# Mutations in an antibody Fv against an RNA-binding S4 domain-containing protein

The target is an RNA-binding S4 domain-containing protein from Flavobacteriia.

Target sequence: MDKKNFKLKEGQPYITLNNLLQVVGIAQTGGHAKIIIQNEEVLVNGLVETRIRNKLVIGDVINTNNIQIEIE

Starting Fv, numbered sequentially along each chain: VH: QVQLVQSGAEVKKPGASVKVSCKAFGYTFINYRIHWVRQAPGQGLEWVGWIYPLAGYANYAQKFQGRVTMTRDTSISTAYMELSRLRSDDTAVYYCARMHPTMPALDIWGQGTMVTVSS VL: DIQMTQSPSSVSASVGDRVTIACRASESIEKYLNWYQQRPGKAPQLLIYAASKLYSGVPSRFSGSGSGTDFTLTINSLQPEDFATYYCQQTDNRGSTFGGGTKLEIK

The predicted pose of the binder on its target:
């Protein structure tokens, strides 16, 4: 399993799950991200997450497509 | 078979700490969150927190923030909950339970650990 | 914090009765609602997850319904082993909250 970190910008309190998947290159488009999320292919902190705009904050751990992403 | 086995009963004085263990059998330990839930005598269930063993990340109920620490040892498939600065109203049975990742529910529970805090 | 309010706090019923237990969330939790049964002296056991899905091995006389903020657990044709305390639970990727419980007693 590949591990990555994603760092929020200074003063940015969160990133939404769909935007994270696009920024890190797992999803090609917002529609692609929506499909991945709604197909239950994404875990947030060890639980399946289907809310496409779920707010991810520092410390959150996302698992999808054999990749683990920690928000920092 | 899938099970969680907890450490034995504890008797503590106010101000002390207690560390309860929860050993997992029969499944891939790191893939399932471990939740800790307590129940005071005659009372309902109270969520204390969880640990995600894969990442070692934990989250606690606000009531326990600053007094509880949840850890794990992946080499022996064991989760731990340590509660400090014990008070008499911390007297409870403490359960660990496994959260299924795609069926987000506590599907397997430990037998419970009685912690008694008496002056 | 999401509050979970269970009602009634206790109910007396006879074997063969139908019982309905309610659980209300302080904000929408969609279908992220579970039900547990706890017999005296025992750990809780999962009955229903995702508001309405029956856990493996649970008798079909148990059913759950609801979404958003209002949920119910229904037990049809009560059996002697059903006299226990029932808890609802909200959970998400951050935390969890239990309802106060409903004690089901034999009349």

All structures and effects come from comparing computed models of the complex, and none is measured.

## VL Asn93Pro

The first design puts proline in place of VL Asn93, a CDR-L3 residue that lies against target Val44 and hydrogen bonds to target Glu49 and, through its backbone, Asn45. The prediction for VL Asn93Pro is far worse, so the starting Fv remains the working design. No reliable pose emerges. Proline lacks both the side-chain amide and the backbone NH, and may also distort the loop.

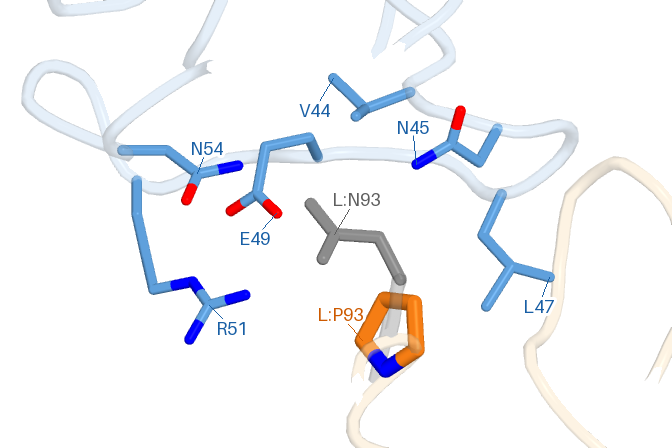
VL Asn93Pro laid onto the earlier pose, with the old side chain gray, the new one orange, and target residues including Val44, Asn45 and Glu49 blue. Throughout, dashed lines are the polar contacts of just the one model drawn; the text counts only contacts that most of the models share.

## VH Tyr52Thr

Threonine replaces VH Tyr52 in CDR-H2, which rests against target Asn45, Gly46 and Val61 and hydrogen bonds to Asn63. Relative to the working design, the mutation makes the predicted interaction much weaker. The complex cannot be modelled with confidence, but threonine is probably too short to cover the same surface.

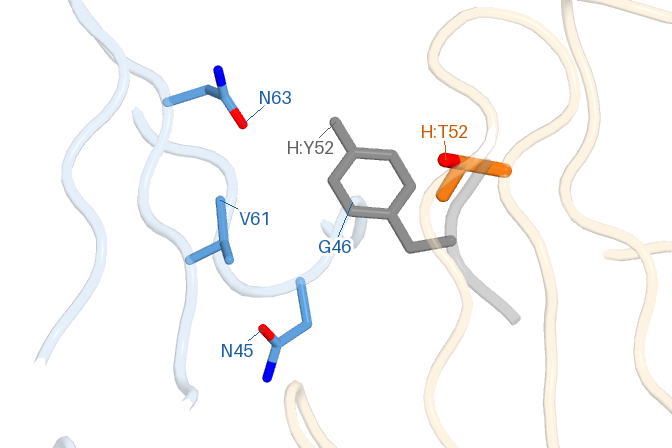
VH Tyr52Thr with target Asn45, Gly46, Val61 and Asn63.

## VH Leu54His

VH Leu54, also in CDR-H2, contacts target Met1. Bearing histidine here, the Fv is expected to bind far less strongly. Its placement is uncertain, although a polar ring is plausibly a poor substitute for leucine beside methionine.

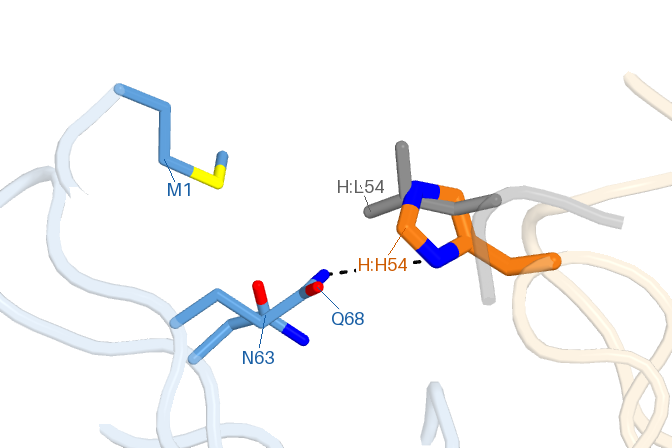
VH Leu54His with target Met1, Asn63 and Gln68.

## VL Tyr32Ser

In CDR-L1, serine replaces VL Tyr32, which hydrogen bonds to target Thr50. The computed verdict is a worse design, with no dependable pose. Serine keeps a hydroxyl but presumably holds it too near the backbone to reach the target.

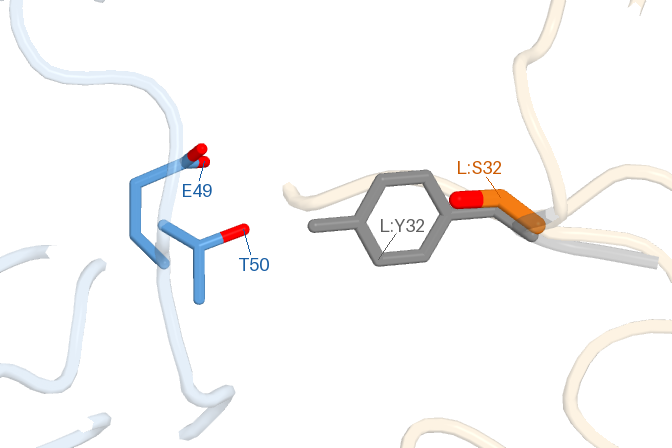
VL Tyr32Ser laid onto the earlier pose, with target Glu49 and Thr50.

## VH Leu54Tyr

This design exchanges VH Leu54, the partner of target Met1, for tyrosine. Compared with the working design, the modelled interaction is weaker. The pose is too uncertain to assign contacts, though the bulky ring may fit poorly in the space leucine occupies.

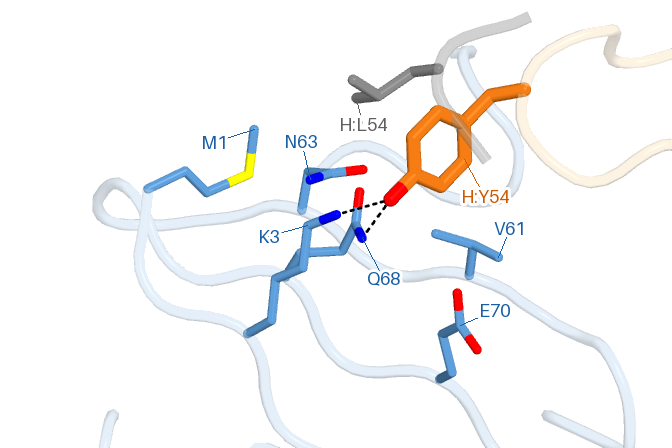
VH Leu54Tyr with target residues including Met1, Asn63 and Gln68.

## VH Arg33Ser

VH Arg33 in CDR-H1 lies against target Asn45 and Leu47. With serine in its place, the Fv is predicted to bind far more strongly, and this becomes the working design.

Serine only grazes target Asn45 and Gly46. VH Tyr57 gains a hydrogen bond to target Asn45, while VH Trp50 loses its contact with that residue and VH Tyr52 its bond to target Asn63. The benefit probably comes from removing a large, charged side chain that has no acidic partner among its target contacts.

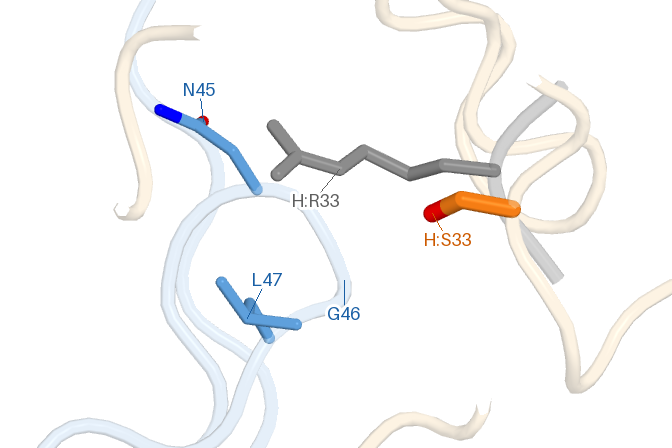
VH Arg33Ser with target Asn45, Gly46 and Leu47.

## VH Tyr57Asn

Asparagine replaces VH Tyr57 in CDR-H2, which now hydrogen bonds to target Asn45 and packs against it and Val61. The design is predicted to be better, and the mutation is carried forward.

Asparagine keeps the bond to target Asn45 and adds one to the backbone of Gly59, suggesting that a compact amide suits these polar groups. VH Trp50 and Tyr52 recover their lost contacts, and VL Asp92 forms a salt bridge with target Arg51. Some contacts with target Met1, Val48 and Lys55 lapse.

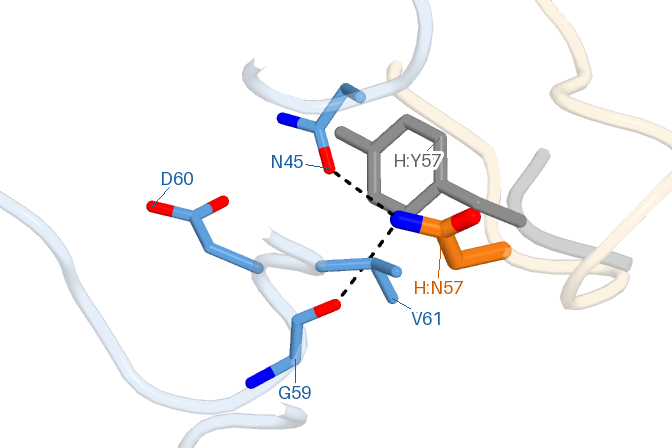
VH Tyr57Asn with target Asn45, Gly59, Asp60 and Val61.

## VL Asn93Thr

Here threonine replaces VL Asn93, which at this stage touches target Val44 and hydrogen bonds to Glu49 and Asn54. Against the working design, the mutation weakens the predicted interaction. Threonine contacts target Val44, Leu47 and Glu49, keeps the Glu49 bond and makes a backbone bond to Asn45. Losing the bond to target Asn54 may matter, but the contacts offer no clear explanation.

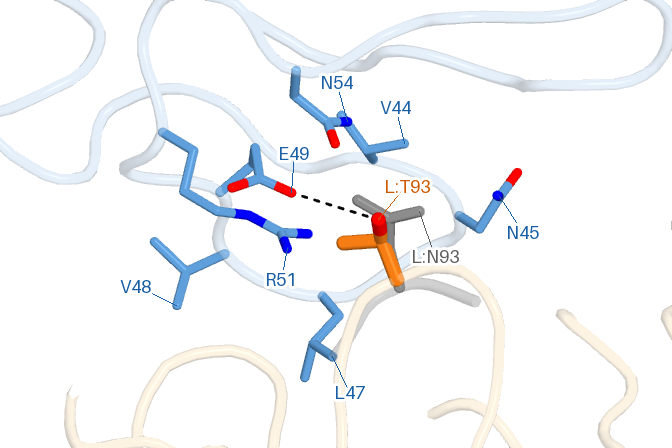
VL Asn93Thr with target residues including Val44, Glu49 and Asn54.

## VL Arg94Asn

VL Arg94 in CDR-L3 forms a salt bridge with target Asp60. Carrying asparagine instead, the Fv is expected to bind much less strongly. The new residue makes no lasting contact, probably because it has neither the length nor the charge to engage the carboxylate.

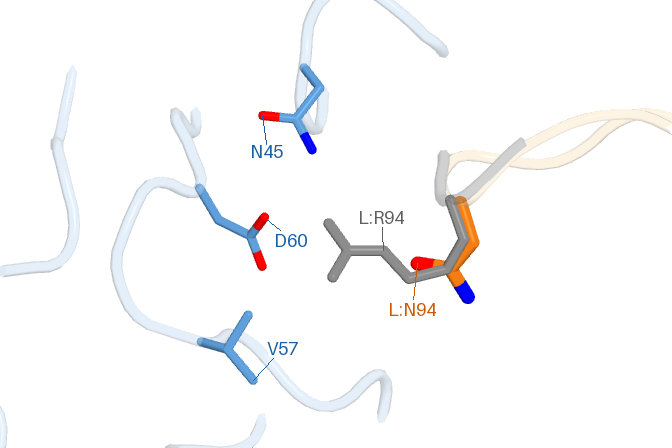
VL Arg94Asn with target Asn45, Val57 and Asp60.

## VL Asp92Tyr

Tyrosine replaces VL Asp92, the CDR-L3 residue salt-bridged to target Arg51. The computed result is better, and the mutation joins the working design.

A backbone hydrogen bond to target Arg51 takes the place of the salt bridge. VL Tyr32 gives up its bond to target Thr50 to pack against and hydrogen bond to Arg51, and VH Thr102 regains contact with target Val48. These gains appear to outweigh the lost charge pair and the contacts VL Asn93 loses with target Val44 and Glu49.

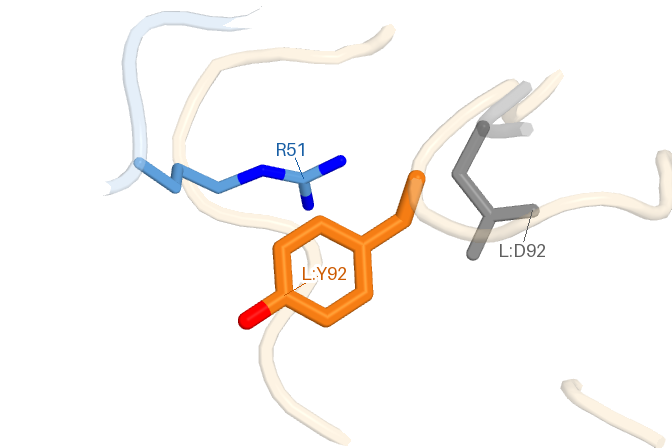
VL Asp92Tyr with target Arg51, the old binder laid onto the new pose.

## VL Tyr32Pro

This design substitutes proline for VL Tyr32, now packed against and hydrogen bonded to target Arg51. Relative to the working design, the modelled interaction is far weaker. Proline has no persistent target contact, and VL Tyr92 also loses its backbone bond to target Arg51, suggesting that the two tyrosines hold this residue together.

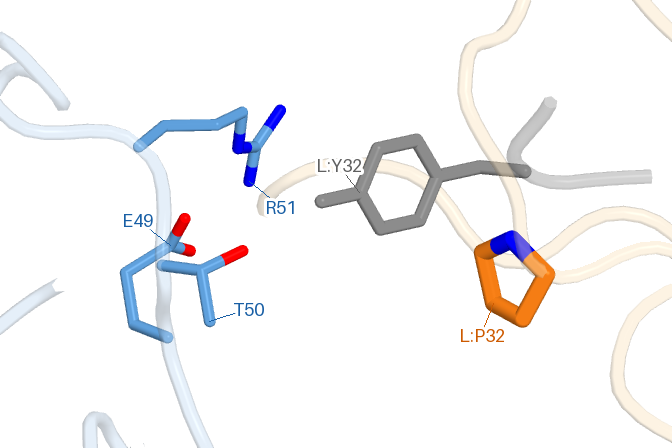
VL Tyr32Pro with target Glu49, Thr50 and Arg51.

## VL Tyr32Arg

The same partner of target Arg51, VL Tyr32, next becomes arginine. With this mutation, the Fv is predicted to bind about as strongly as before, and the working design keeps tyrosine. The new side chain still packs against target Arg51 despite bringing like charges together. Packing by a long side chain may offset the repulsion.

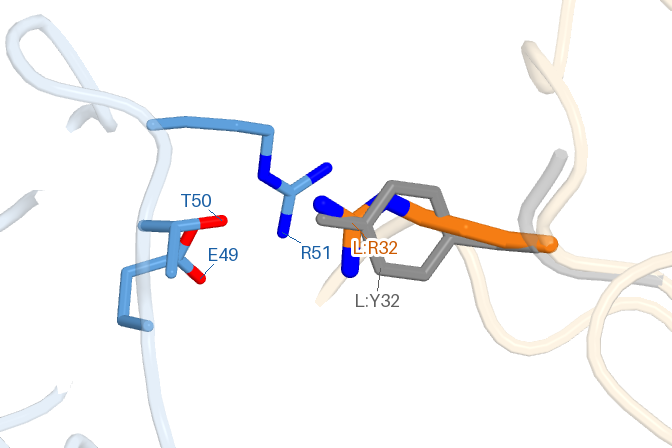
VL Tyr32Arg with target Glu49, Thr50 and Arg51.

## VH Leu54Ile

Isoleucine replaces VH Leu54, which at this point only brushes target Met1, Asn63 and Gln68. The prediction for this design is worse. Isoleucine retains just a marginal contact with target Gln68. Such light contacts explain little, though branching nearer the backbone may suit the loop less well.

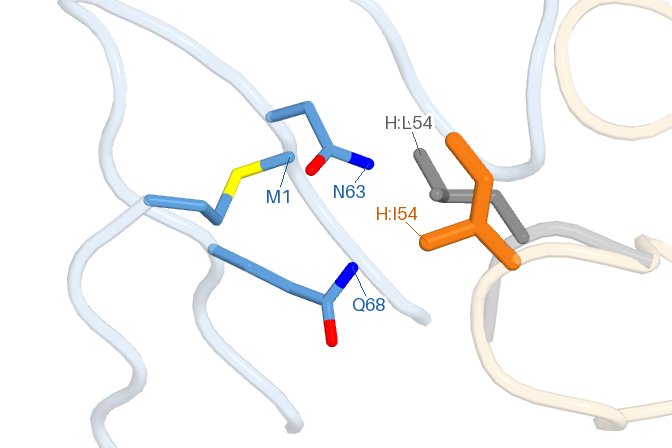
VH Leu54Ile with target Met1, Asn63 and Gln68.

## VH Asn31Ala

In CDR-H1, alanine replaces VH Asn31, which makes only glancing contact with target Gly46. Set against the working design, the computed interaction is much weaker. Alanine makes no stable contact, the pose shifts, and VL Tyr32 loses its hold on target Arg51. The direct contact cannot account for so large an effect, so the asparagine may instead support the loop's conformation.

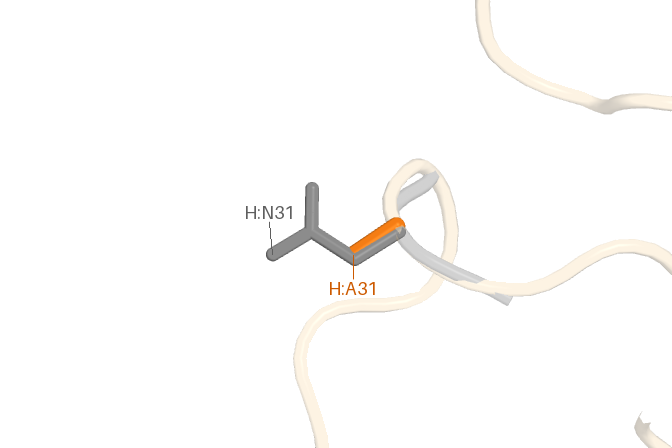
VH Asn31Ala, the old binder laid onto the new pose, with no target residue near enough to draw.

## VH Ser33Gln

VH Ser33 in CDR-H1 scarcely reaches target Asn45. Bearing glutamine here, the Fv is expected to bind more strongly, and the mutation is retained.

Glutamine hydrogen bonds to the backbone of target Asn45 and rests against Leu47, although VH Tyr52 loses its bond to target Asn63. It seems to restore much of the original arginine's reach without the penalty of its charge and bulk.

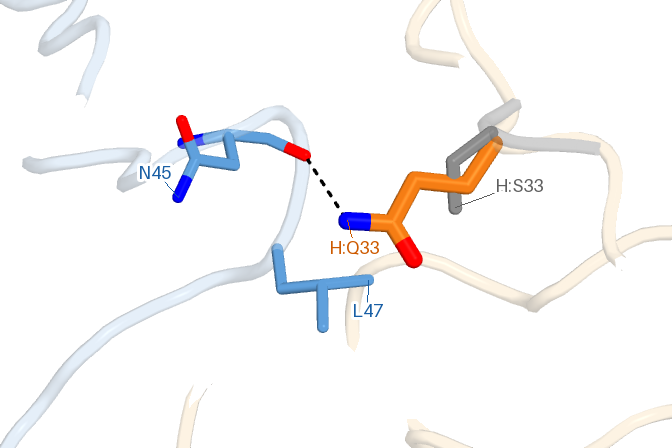
VH Ser33Gln with target Asn45 and Leu47.

## VH Leu54His alongside VH Gln33

VH Leu54 once more contacts target Met1, and histidine is tested in this updated background. The predicted outcome is far worse. Histidine forms no sustained target contact, which supports the inference that this position prefers leucine's nonpolar character and shape.

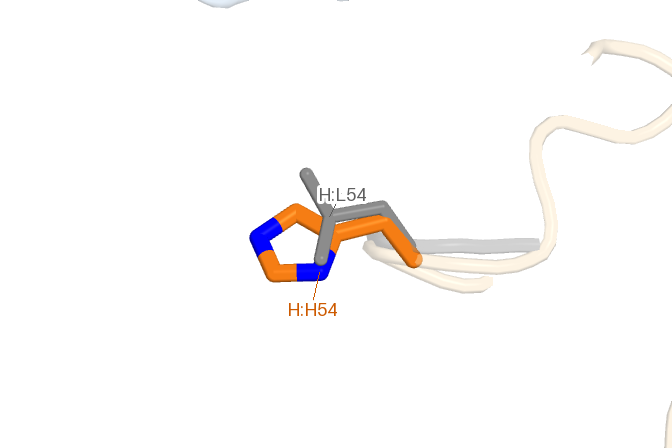
VH Leu54His, the old binder laid onto the new pose, with no target residue close enough to show.

## VH Trp50Gln

Glutamine replaces VH Trp50, a CDR-H2 residue lying against target Asn45. Relative to the working design, the mutation greatly weakens the predicted interaction. Glutamine makes no consistent contact, and the pose moves. VH Gln33 loses its bond to target Asn45, VH Tyr52 trades target Gly46 for Leu47, and VH Ala55 trades target Val61 for Asn45. The broad indole ring probably helps keep this target loop in register.

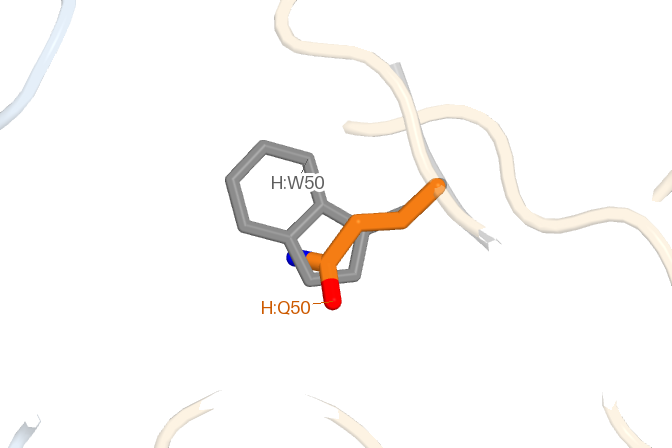
VH Trp50Gln, the old binder laid onto the new pose, with no target residue near enough to appear.

## The final design and what the target favors

The best design combines VH Arg33Gln (reached by way of serine), VH Tyr57Asn and VL Asp92Tyr. It is predicted to be far better than the starting Fv, and its interface is modelled with confidence.

Final sequence: VH: QVQLVQSGAEVKKPGASVKVSCKAFGYTFINYQIHWVRQAPGQGLEWVGWIYPLAGNANYAQKFQGRVTMTRDTSISTAYMELSRLRSDDTAVYYCARMHPTMPALDIWGQGTMVTVSS VL: DIQMTQSPSSVSASVGDRVTIACRASESIEKYLNWYQQRPGKAPQLLIYAASKLYSGVPSRFSGSGSGTDFTLTINSLQPEDFATYYCQQTYNRGSTFGGGTKLEIK

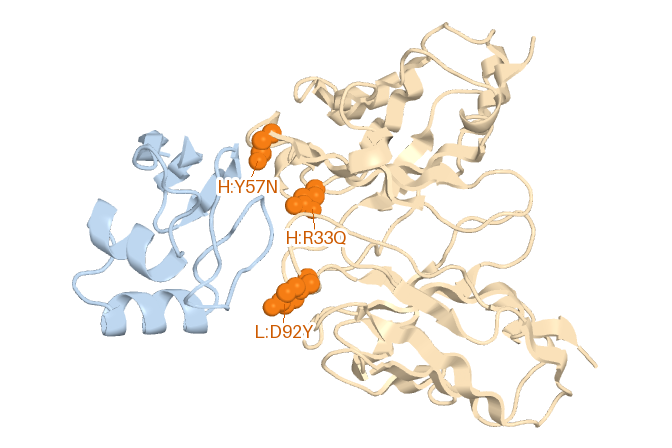
The whole final complex, with the target pale blue, the binder pale orange and the side chains that differ from the start as orange spheres.

The predictions favor a binder that surrounds the target loop from Asn45 to Val48 with uncharged residues. Amides at VH 33 and 57 supply hydrogen bonds, while the aromatic VH Trp50 and Tyr52 pack against target Asn45. In CDR-H3, which is not varied, VH Met99 contacts target Leu47, and VH Pro101 and Thr102 engage target Val48. Leucine is preferred to histidine, tyrosine and isoleucine at VH 54, and asparagine to alanine at VH 31, despite their sparse contacts.

On the VL side, the models favor arginine at position 94 to pair with target Asp60, and asparagine at 93. Around target Arg51, they prefer tyrosine to aspartate at VL 92, with a long side chain, tyrosine or arginine, at VL 32. They disfavor arginine at VH 33, proline at VL 32 or 93, and the smaller polar replacements tested for VH Trp50, VH Tyr52, VL Tyr32 and VL Arg94.